Reshaping a Nanobody Interface, One Swap at a Time

The target is a DUF4258 domain-containing protein from a Micrarchaeota archaeon, and the binder is a nanobody, a single antibody domain that usually makes contact through three loops, CDR1, CDR2 and CDR3. Every structure and every effect on binding described here comes from a prediction model's scoring of the modelled interface; nothing was measured. Residues are numbered sequentially along each chain as shown.

Target sequence: MRLSKGELELVFSLHAVFRAEERGIDGRTLKAVVATGSFEKFGKNGLKIVKQTRDGRIVLVCRFLKPGLVKILTVEKAD

Starting binder sequence: EVQLVESGGGLVQAGESLRLSCAASGSISSNYIMGWYRQPPGKQREGVAAIDSGGGTRYAESVKGRFAISKANAKNTVYLQMNSLRPEDTAVYYCKVIVWIEFYWGQGTQVTVSS

Predicted structure:
């Protein structure tokens, strides 16, 4: 199934916010990853949003809570 | 759009308590994170405590056991109960709210703890 960013509502988990803060990823960068990152579905309800940024390669690991609603479970960064 | 009003700061002596409030106005969904950050004099802003809409909490290690974050179910309001205050807790305390992927900051309230 192909999804566009404008068709999804995304919400951060507390854990994801904490992980982003640990990695020095600010909210502006997170919004940019959501806006321009590549969407990759995995498993039944999994979604990854991936973007190479000047701060490193950022991956938002997400799960669909219901059609059209996605929760960002954690944030990963590799330099 | 969300606007934040912090209150409850002030000057207290070491060992005393303060309770901070942050009321969020505007449209807030059922999915949010609210938290407190502080900026000590001459230092960078640091996280203090956060709570999500489901009641999950996190605390900075330096405040565990002394500070408690809570929320009012009906009012889009988060509280920070600060007990056993120390001079090193002196800072401007900021409320931060995340609704969906949008981040909002309060203007800050001063907390000063004298010995």
């Amino acid at each position: 199934m192909r999804l566009s960013k404008g068709e999804l509502e995304l919400v951060f988990s507390l854990h994801a916010v904490f992980r982003a803060e640990e990695r020095g990823i600010d909210g502006r960068t997170l919004k940019a990853v959501v806006a321009t990152g590549s969407f990759e579905k995995f498993g039944k309800n999994g979604l990854k949003i991936v973007k190479q940024t000047r701060d490193g390669r950022i991956v938002l690991v997400c799960r669909f809570l219901k059609p059209g609603l996605v929760k960002i479970l954690t944030v990963e960064k590799a330099d | 759009e969300v606007q934040l009003v912090e209150s409850g700061g002030g000057l207290v002596q070491a060992g005393e308590s303060l309770r901070l409030s942050c009321a969020a106005s505007g449209s807030i969904s059922s999915n949010y994170i609210m938290g407190w950050y502080r900026q000590p004099p001459g230092k960078q802003r640091e996280g203090v405590a956060a709570i999500d809409s489901g009641g999950g909490t996190r605390y900075a290690e330096s405040v565990k056991g002394r500070f408690a974050i809570s929320k009012a179910n009906a009012k889009n309001t988060v509280y920070l109960q600060m007990n056993s205050l120390r001079p090193e807790d002196t800072a401007v305390y900021y409320c931060k709210v995340i609704v969906w992927i949008e981040f909002y900051w309060g203007q800050g309230t001063q907390v000063t703890v004298s010995s």

In the starting model, the binder covers a largely greasy patch of the target, built from a strand (Glu9 to Phe12) and neighbouring helices, with charged residues around it. From CDR3, the binder's Trp100 lies against the target's Glu9, Leu10, Val11 and Leu69, Ile101 against Leu10, Phe12 and Val34, and Phe103 against Phe12 and Gly27. Ile98 covers the target's Val17. CDR1 supplies Asn31, next to Val11, and Ile33, which meets Phe12, Ser13 and Leu14. Arg58 of CDR2 rests on Leu14 and Phe18. At the edges, the binder's Lys96 and Glu102 form salt bridges with the target's Glu21 and Lys31, and its framework residue Tyr37 hydrogen-bonds to Glu21. This is the first parent sequence.

The first mutant carries glycine in place of Ile33 in CDR1 and glutamate in place of Asp52 in CDR2. Basically, this pair is predicted to push binding sharply downward, and the parent sequence stands. In the parent, Ile33 fills space against the target's Phe12, Ser13 and Leu14, while Asp52 only grazes Leu14. The mutant has no reliably predicted placement on the target, so there are no new contacts to compare. Glycine has no side chain to replace the lost greasy surface, which may be the larger problem, but the two swaps are not separated.

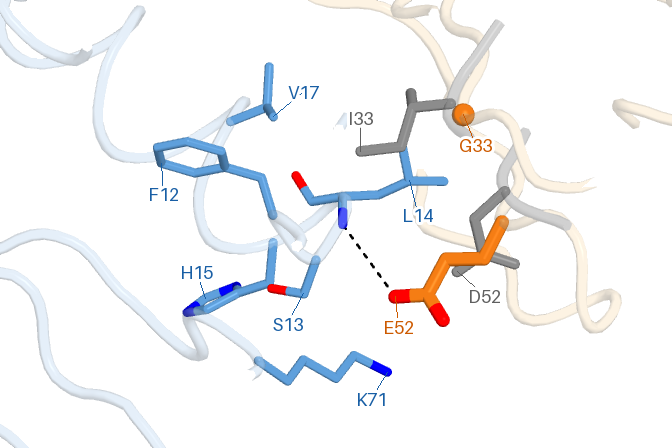
Glycine in place of Ile33 and glutamate in place of Asp52, near the target's Phe12, Ser13, Leu14 and Val17, with the old side chains gray, the new ones orange and the target's residues blue. These views use one predicted model apiece and draw its polar contacts as dashes; the description keeps to bonds found in a majority of the models.

The next mutant has histidine in place of Arg58 in CDR2 and threonine in place of Ile101 in CDR3. Assuming the binder acquires both, the complex with the target is predicted to be less stable, so neither is kept. His58 still lies on the target's Phe18 but loses Leu14. Thr101 keeps Leu10 and Phe12, loses Val34, and gains a hydrogen bond between its backbone and that of Leu10. A likely reason is that threonine, smaller and more polar than isoleucine, fills the greasy pocket less well, though the histidine may share the blame.

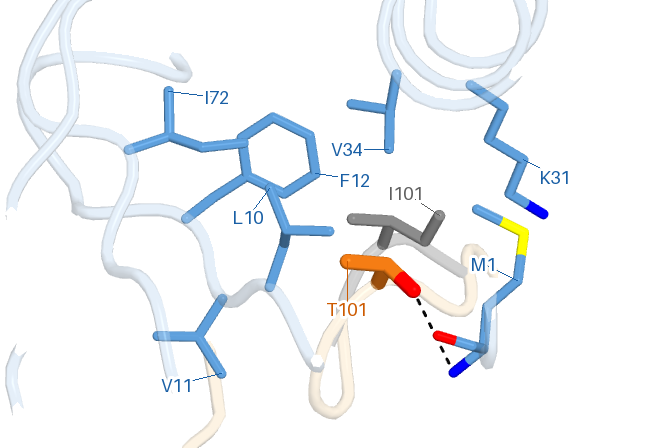
Threonine in place of Ile101, near the target's Leu10, Phe12, Lys31 and Val34.

Two CDR2 swaps follow: histidine in place of Asp52 and serine in place of Gly56. Introducing them into the binder is predicted to lower its affinity for the target, and the parent sequence is unchanged. Asp52 and Gly56 both sit at the margin, just touching the target's Leu14. His52 makes fuller contact with Leu14, and Ser56 touches it as lightly as glycine did. The contacts therefore do not explain the loss; if anything, they show that more contact is not always better.

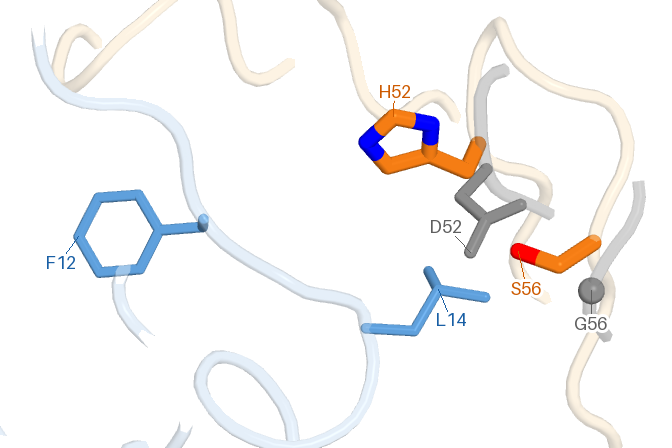
Histidine in place of Asp52 and serine in place of Gly56, near the target's Phe12 and Leu14.

Now histidine takes the place of Asn31 in CDR1, and isoleucine the place of Thr57 in CDR2. Applied to this binder, the pair is predicted to be beneficial for binding the target, and both swaps enter the parent sequence. The listed contacts hardly move: residue 31 lies against the target's Val11 before and after, and residue 57 stays in light touch with Leu14. Both newcomers offer more nonpolar surface beside greasy neighbours, which may help, but the model does not show which one matters.

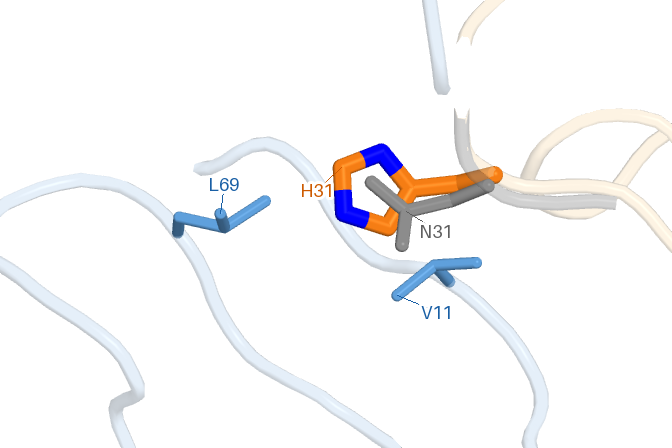
Histidine in place of Asn31, near the target's Val11 and Leu69.

The next mutant has aspartate in place of Glu102 in CDR3. Basically, this swap is predicted to push binding neither upward nor downward, and the parent sequence keeps its glutamate. Glu102 forms a salt bridge with the target's Lys31, and so does Asp102. The two side chains carry the same negative charge and differ by one carbon in length, so the charge appears to matter more here than the reach.

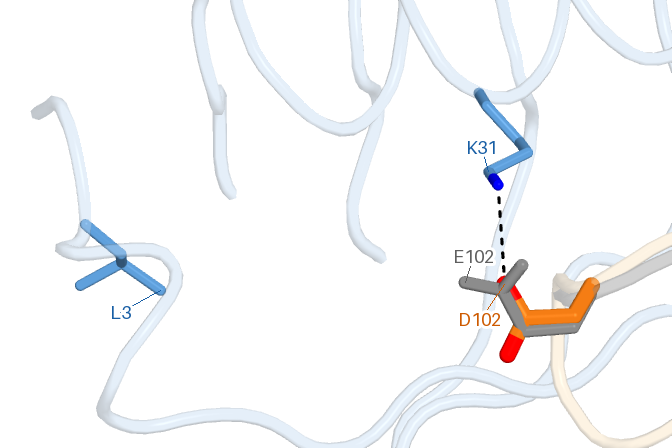
Aspartate in place of Glu102, near the target's Leu3 and Lys31.

The same position changes again, with lysine in place of Glu102, alongside alanine in place of Ile57 in CDR2. Assuming the binder acquires these two swaps, the complex is predicted to be less stable, and the parent sequence stays as it was. Ala57 still brushes the target's Leu14, as isoleucine did. Lys102, however, loses the salt bridge and finds no lasting partner. Lysine facing the target's Lys31 sets like charge against like, a plausible cause, although the trimmed residue 57 could contribute.

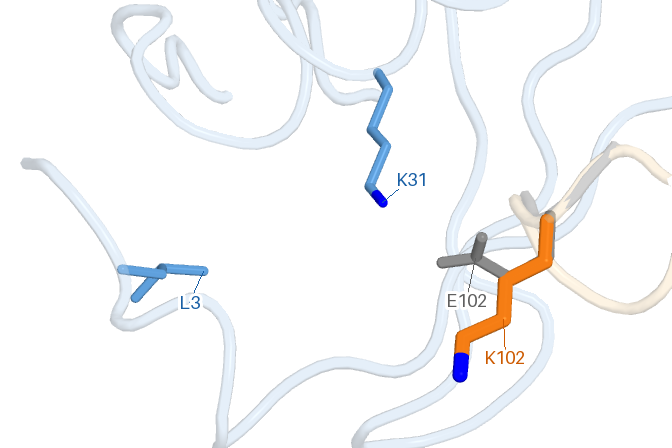
Lysine in place of Glu102, near the target's Leu3 and Lys31.

A single swap comes next: asparagine in place of Trp100, in the middle of CDR3. Introducing it into the binder is predicted to raise its affinity for the target, and Asn100 joins the parent sequence. In the parent, Trp100 lies against the target's Glu9, Val11 and Leu69. Asparagine gives up Leu69 but keeps Val11 and hydrogen-bonds to Glu9, while the backbone hydrogen bond between residue 100 and Phe12 survives. The likely lesson is that a small polar side chain suits the charged Glu9 better than a large, mostly greasy one.

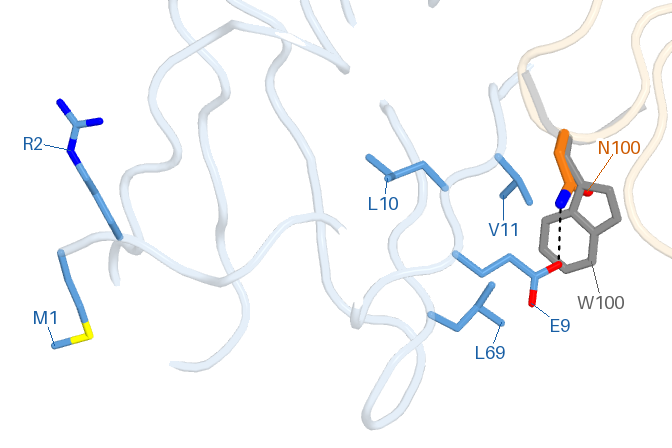
Asparagine in place of Trp100, near the target's Glu9, Leu10, Val11 and Leu69.

The following mutant has leucine in place of both Arg58 and Ile101. Applied to this binder, the pair is predicted to be detrimental to binding the target, and it is not kept. Leu58 still covers Leu14 and Phe18 but cannot replace arginine's hydrogen bond to the target's His15. Leu101 loses Leu10, keeps Phe12 and Val34, and gains Lys31. Elsewhere, Asn100 loses both its hydrogen bond to Glu9 and its contact with Val11. Leucine is as greasy as isoleucine but differently branched, so shape may matter at 101; the pair leaves that open.

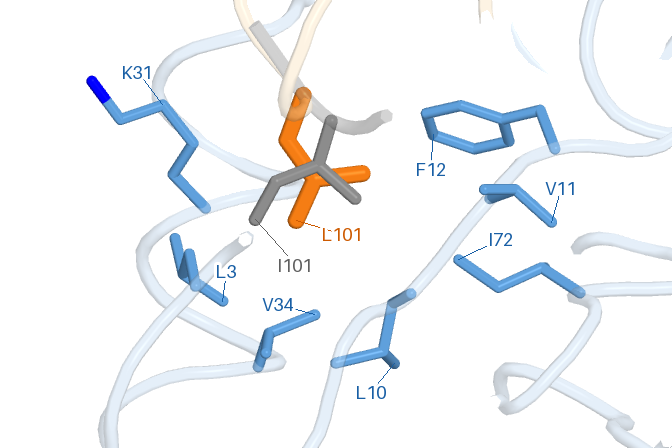
Leucine in place of Ile101, near the target's Leu10, Phe12, Lys31 and Val34.

Two more CDR3 swaps are leucine in place of Ile98 and methionine in place of Phe103. Basically, together they are predicted to push binding downward, and the parent sequence holds. Leu98 shifts from the target's Val17 to Phe12. Phe103 rests on Phe12, Gly27 and Leu30, whereas Met103 keeps only Gly27. The backbone hydrogen bond between Asn100 and Phe12 also disappears. Losing an aromatic ring from a greasy site is a reasonable suspect, though residue 98 changes too.

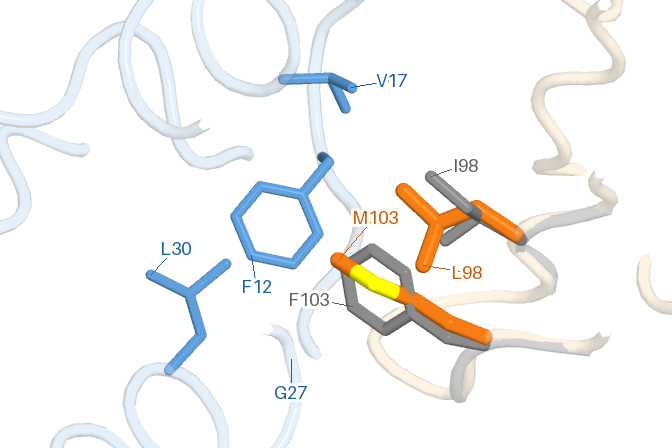
Methionine in place of Phe103 and leucine in place of Ile98, near the target's Phe12, Val17, Gly27 and Leu30.

Asparagine in place of Asp52 is tested alone. Assuming the binder acquires this swap, the complex is predicted to be less stable, and aspartate stays. Asn52 makes firmer contact with the target's Leu14 than Asp52 did, yet the backbone hydrogen bond from Asn100 to Phe12 is lost. That loss may outweigh the gain, though the contacts do not say why a change in CDR2 should disturb CDR3.

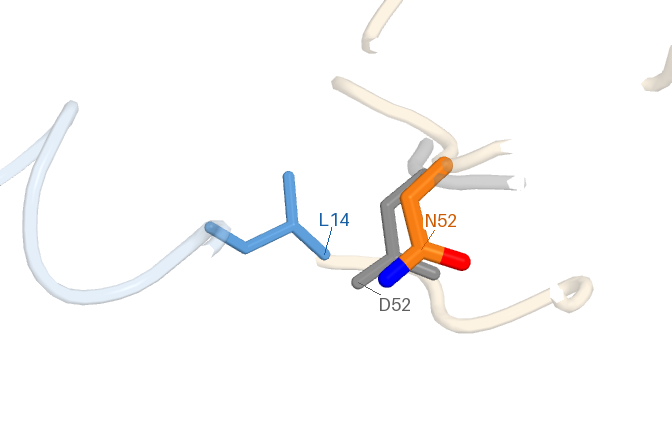
Asparagine in place of Asp52, near the target's Leu14.

The next mutant has leucine in place of Ala50 and glutamate in place of Asp52, both in CDR2. Introducing the pair is predicted to lower the binder's affinity for the target, so the parent sequence remains. Ala50 touches the target's Phe18; Leu50 reaches Leu14 as well, and so does Glu52. Meanwhile Arg58 loses Leu14, and Asn100 gains Glu9 but loses its backbone bond to Phe12. The larger side chains may crowd out contacts that were already working.

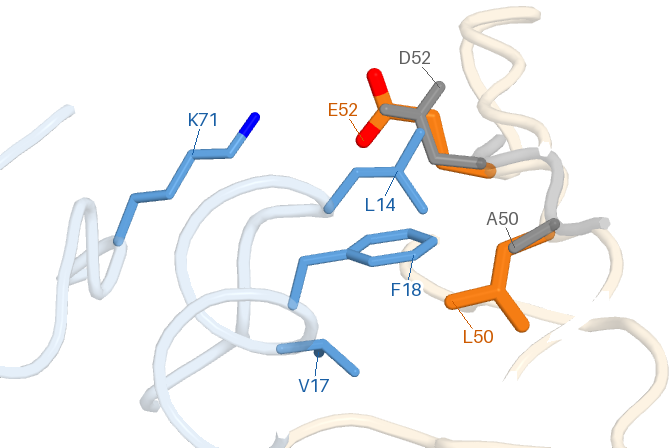
Leucine in place of Ala50 and glutamate in place of Asp52, near the target's Leu14, Val17 and Phe18.

Here asparagine replaces Gly56 in CDR2 and threonine replaces Ile98 in CDR3. Applied to this binder, the pair is predicted to be beneficial for binding the target, and both swaps enter the parent sequence. Asn56 touches Leu14 as faintly as glycine did. Thr98 only grazes Phe12 and Val17, but the binder's Ile33 now covers Val17, and Tyr37 now meets Phe18. Against this, Lys96 loses its salt bridge with Glu21, and Asn100 loses Val11. The contacts give no clear reason for the gain, nor do they divide the credit.

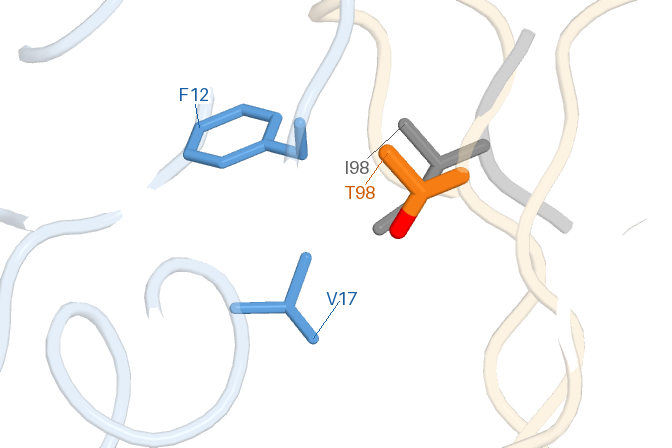
Threonine in place of Ile98, near the target's Phe12 and Val17.

Asparagine in place of Asp52 returns, now on the updated parent sequence. Basically, it is predicted to leave binding where it was, and aspartate is retained. In this parent, Asp52 lies firmly against the target's Leu14, and Asn52 only grazes it. The same swap was unfavorable on the earlier parent, so its effect seems to depend on the surrounding sequence.

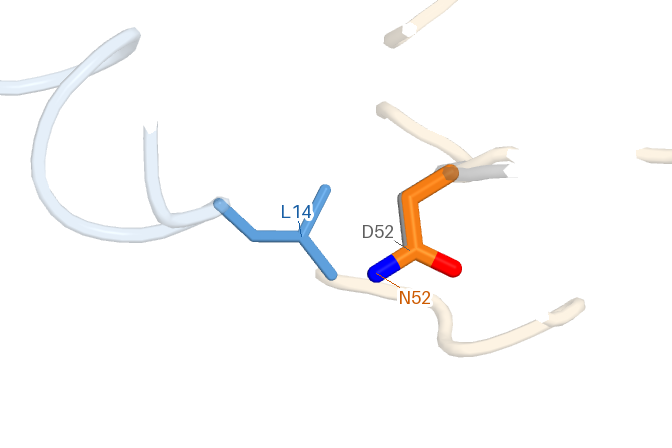
Asparagine in place of Asp52 on the updated parent sequence, near the target's Leu14.

The next mutant has tyrosine in place of Asp52 and serine in place of Phe103. Assuming the binder acquires both, the complex is predicted to be far less stable, and the parent sequence is unchanged. Phe103 sits against the target's Phe12, Asp26, Gly27 and Leu30. The model finds no dependable placement for the mutant, so its contacts cannot be read. Small, polar serine cannot fill the space of a phenyl ring, a likely cause, but Tyr52 is not cleared.

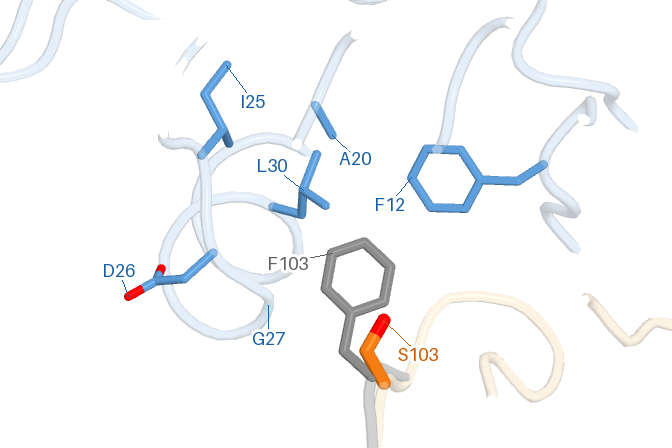
Serine in place of Phe103, laid onto the earlier design's pose, near the target's Phe12, Asp26, Gly27 and Leu30.

Lysine in place of Arg58 is then paired with aspartate in place of Glu102. Introducing the two is predicted to keep the binder's affinity for the target about the same, and neither is carried forward. Lys58 covers the target's Leu14, His15 and Phe18 just as arginine did, and Asp102 preserves the contact and salt bridge with Lys31. Each swap conserves charge, which probably explains the calm result.

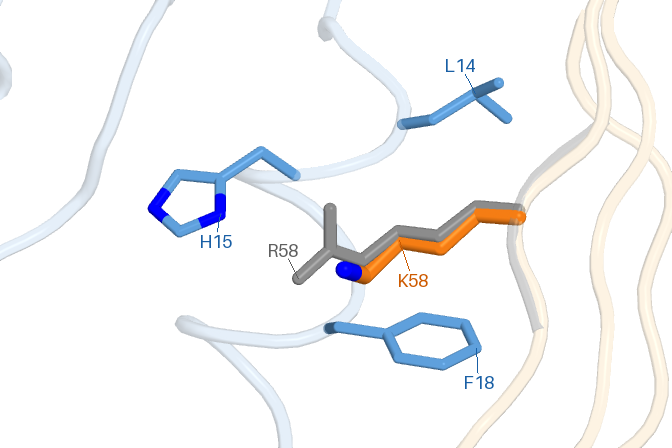
Lysine in place of Arg58, near the target's Leu14, His15 and Phe18.

Finally, lysine in place of Arg58 is tried alone. Applied to this binder, it is predicted to be neutral for binding the target, and arginine stays. The contacts with Leu14, His15 and Phe18 are all retained, so a long, positively charged side chain seems to be enough here, whichever of the two supplies it.

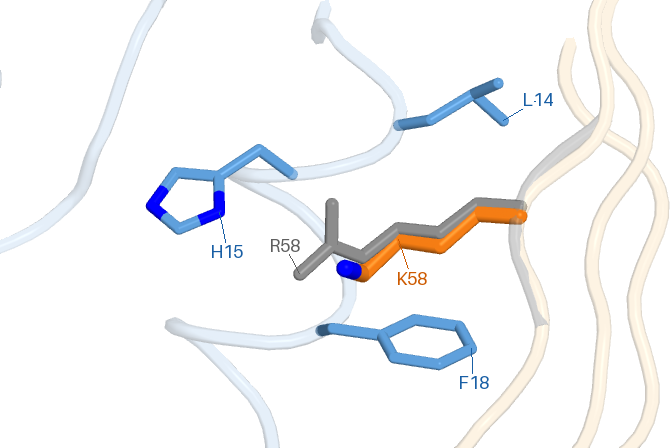
Lysine in place of Arg58, tested alone, near the target's Leu14, His15 and Phe18.

The best design overall is therefore the parent sequence as it now stands, with His31, Asn56, Ile57, Thr98 and Asn100. Its predicted binding is far better than that of the starting design.

Final binder sequence: EVQLVESGGGLVQAGESLRLSCAASGSISSHYIMGWYRQPPGKQREGVAAIDSGGNIRYAESVKGRFAISKANAKNTVYLQMNSLRPEDTAVYYCKVTVNIEFYWGQGTQVTVSS

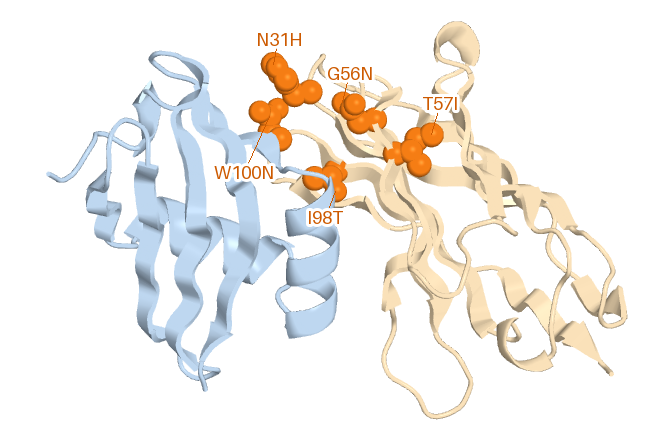
The whole final complex, with the target pale blue, the binder pale orange, and the side chains that differ from the start shown as orange spheres.

What does this target want from a binder? The predictions favor a greasy core with charged and polar partners around it. At the core, Ile101 covers the target's Leu10, Phe12, Lys31 and Val34, and Phe103 covers Phe12, Asp26, Gly27 and Leu30. Threonine and leucine at 101, and methionine and serine at 103, all appear in weaker mutants, though always beside a second swap. Ile33, against Phe12, Leu14 and Val17, also seems worth keeping, with the same caution.

Around that core, charge and polarity should match the target. Position 102 wants a negative side chain for Lys31: aspartate serves as well as glutamate, and lysine is best avoided. Position 58 accepts arginine or lysine; histidine and leucine appear only in weaker pairs. Position 100 gives the clearest gain, since asparagine, which pairs with Glu9, is predicted to beat tryptophan on its own. In the final model, the framework residues Arg45 and Gln44 add a salt bridge with Glu21 and a hydrogen bond to the backbone of Glu22.

CDR2 calls for restraint. Aspartate at 52 is never bettered, and bulkier residues at 50 or 52 appear only in weaker mutants, even where they add contact with Leu14. Histidine at 31 with isoleucine at 57, and asparagine at 56 with threonine at 98, are favored as pairs, and their separate contributions remain unknown.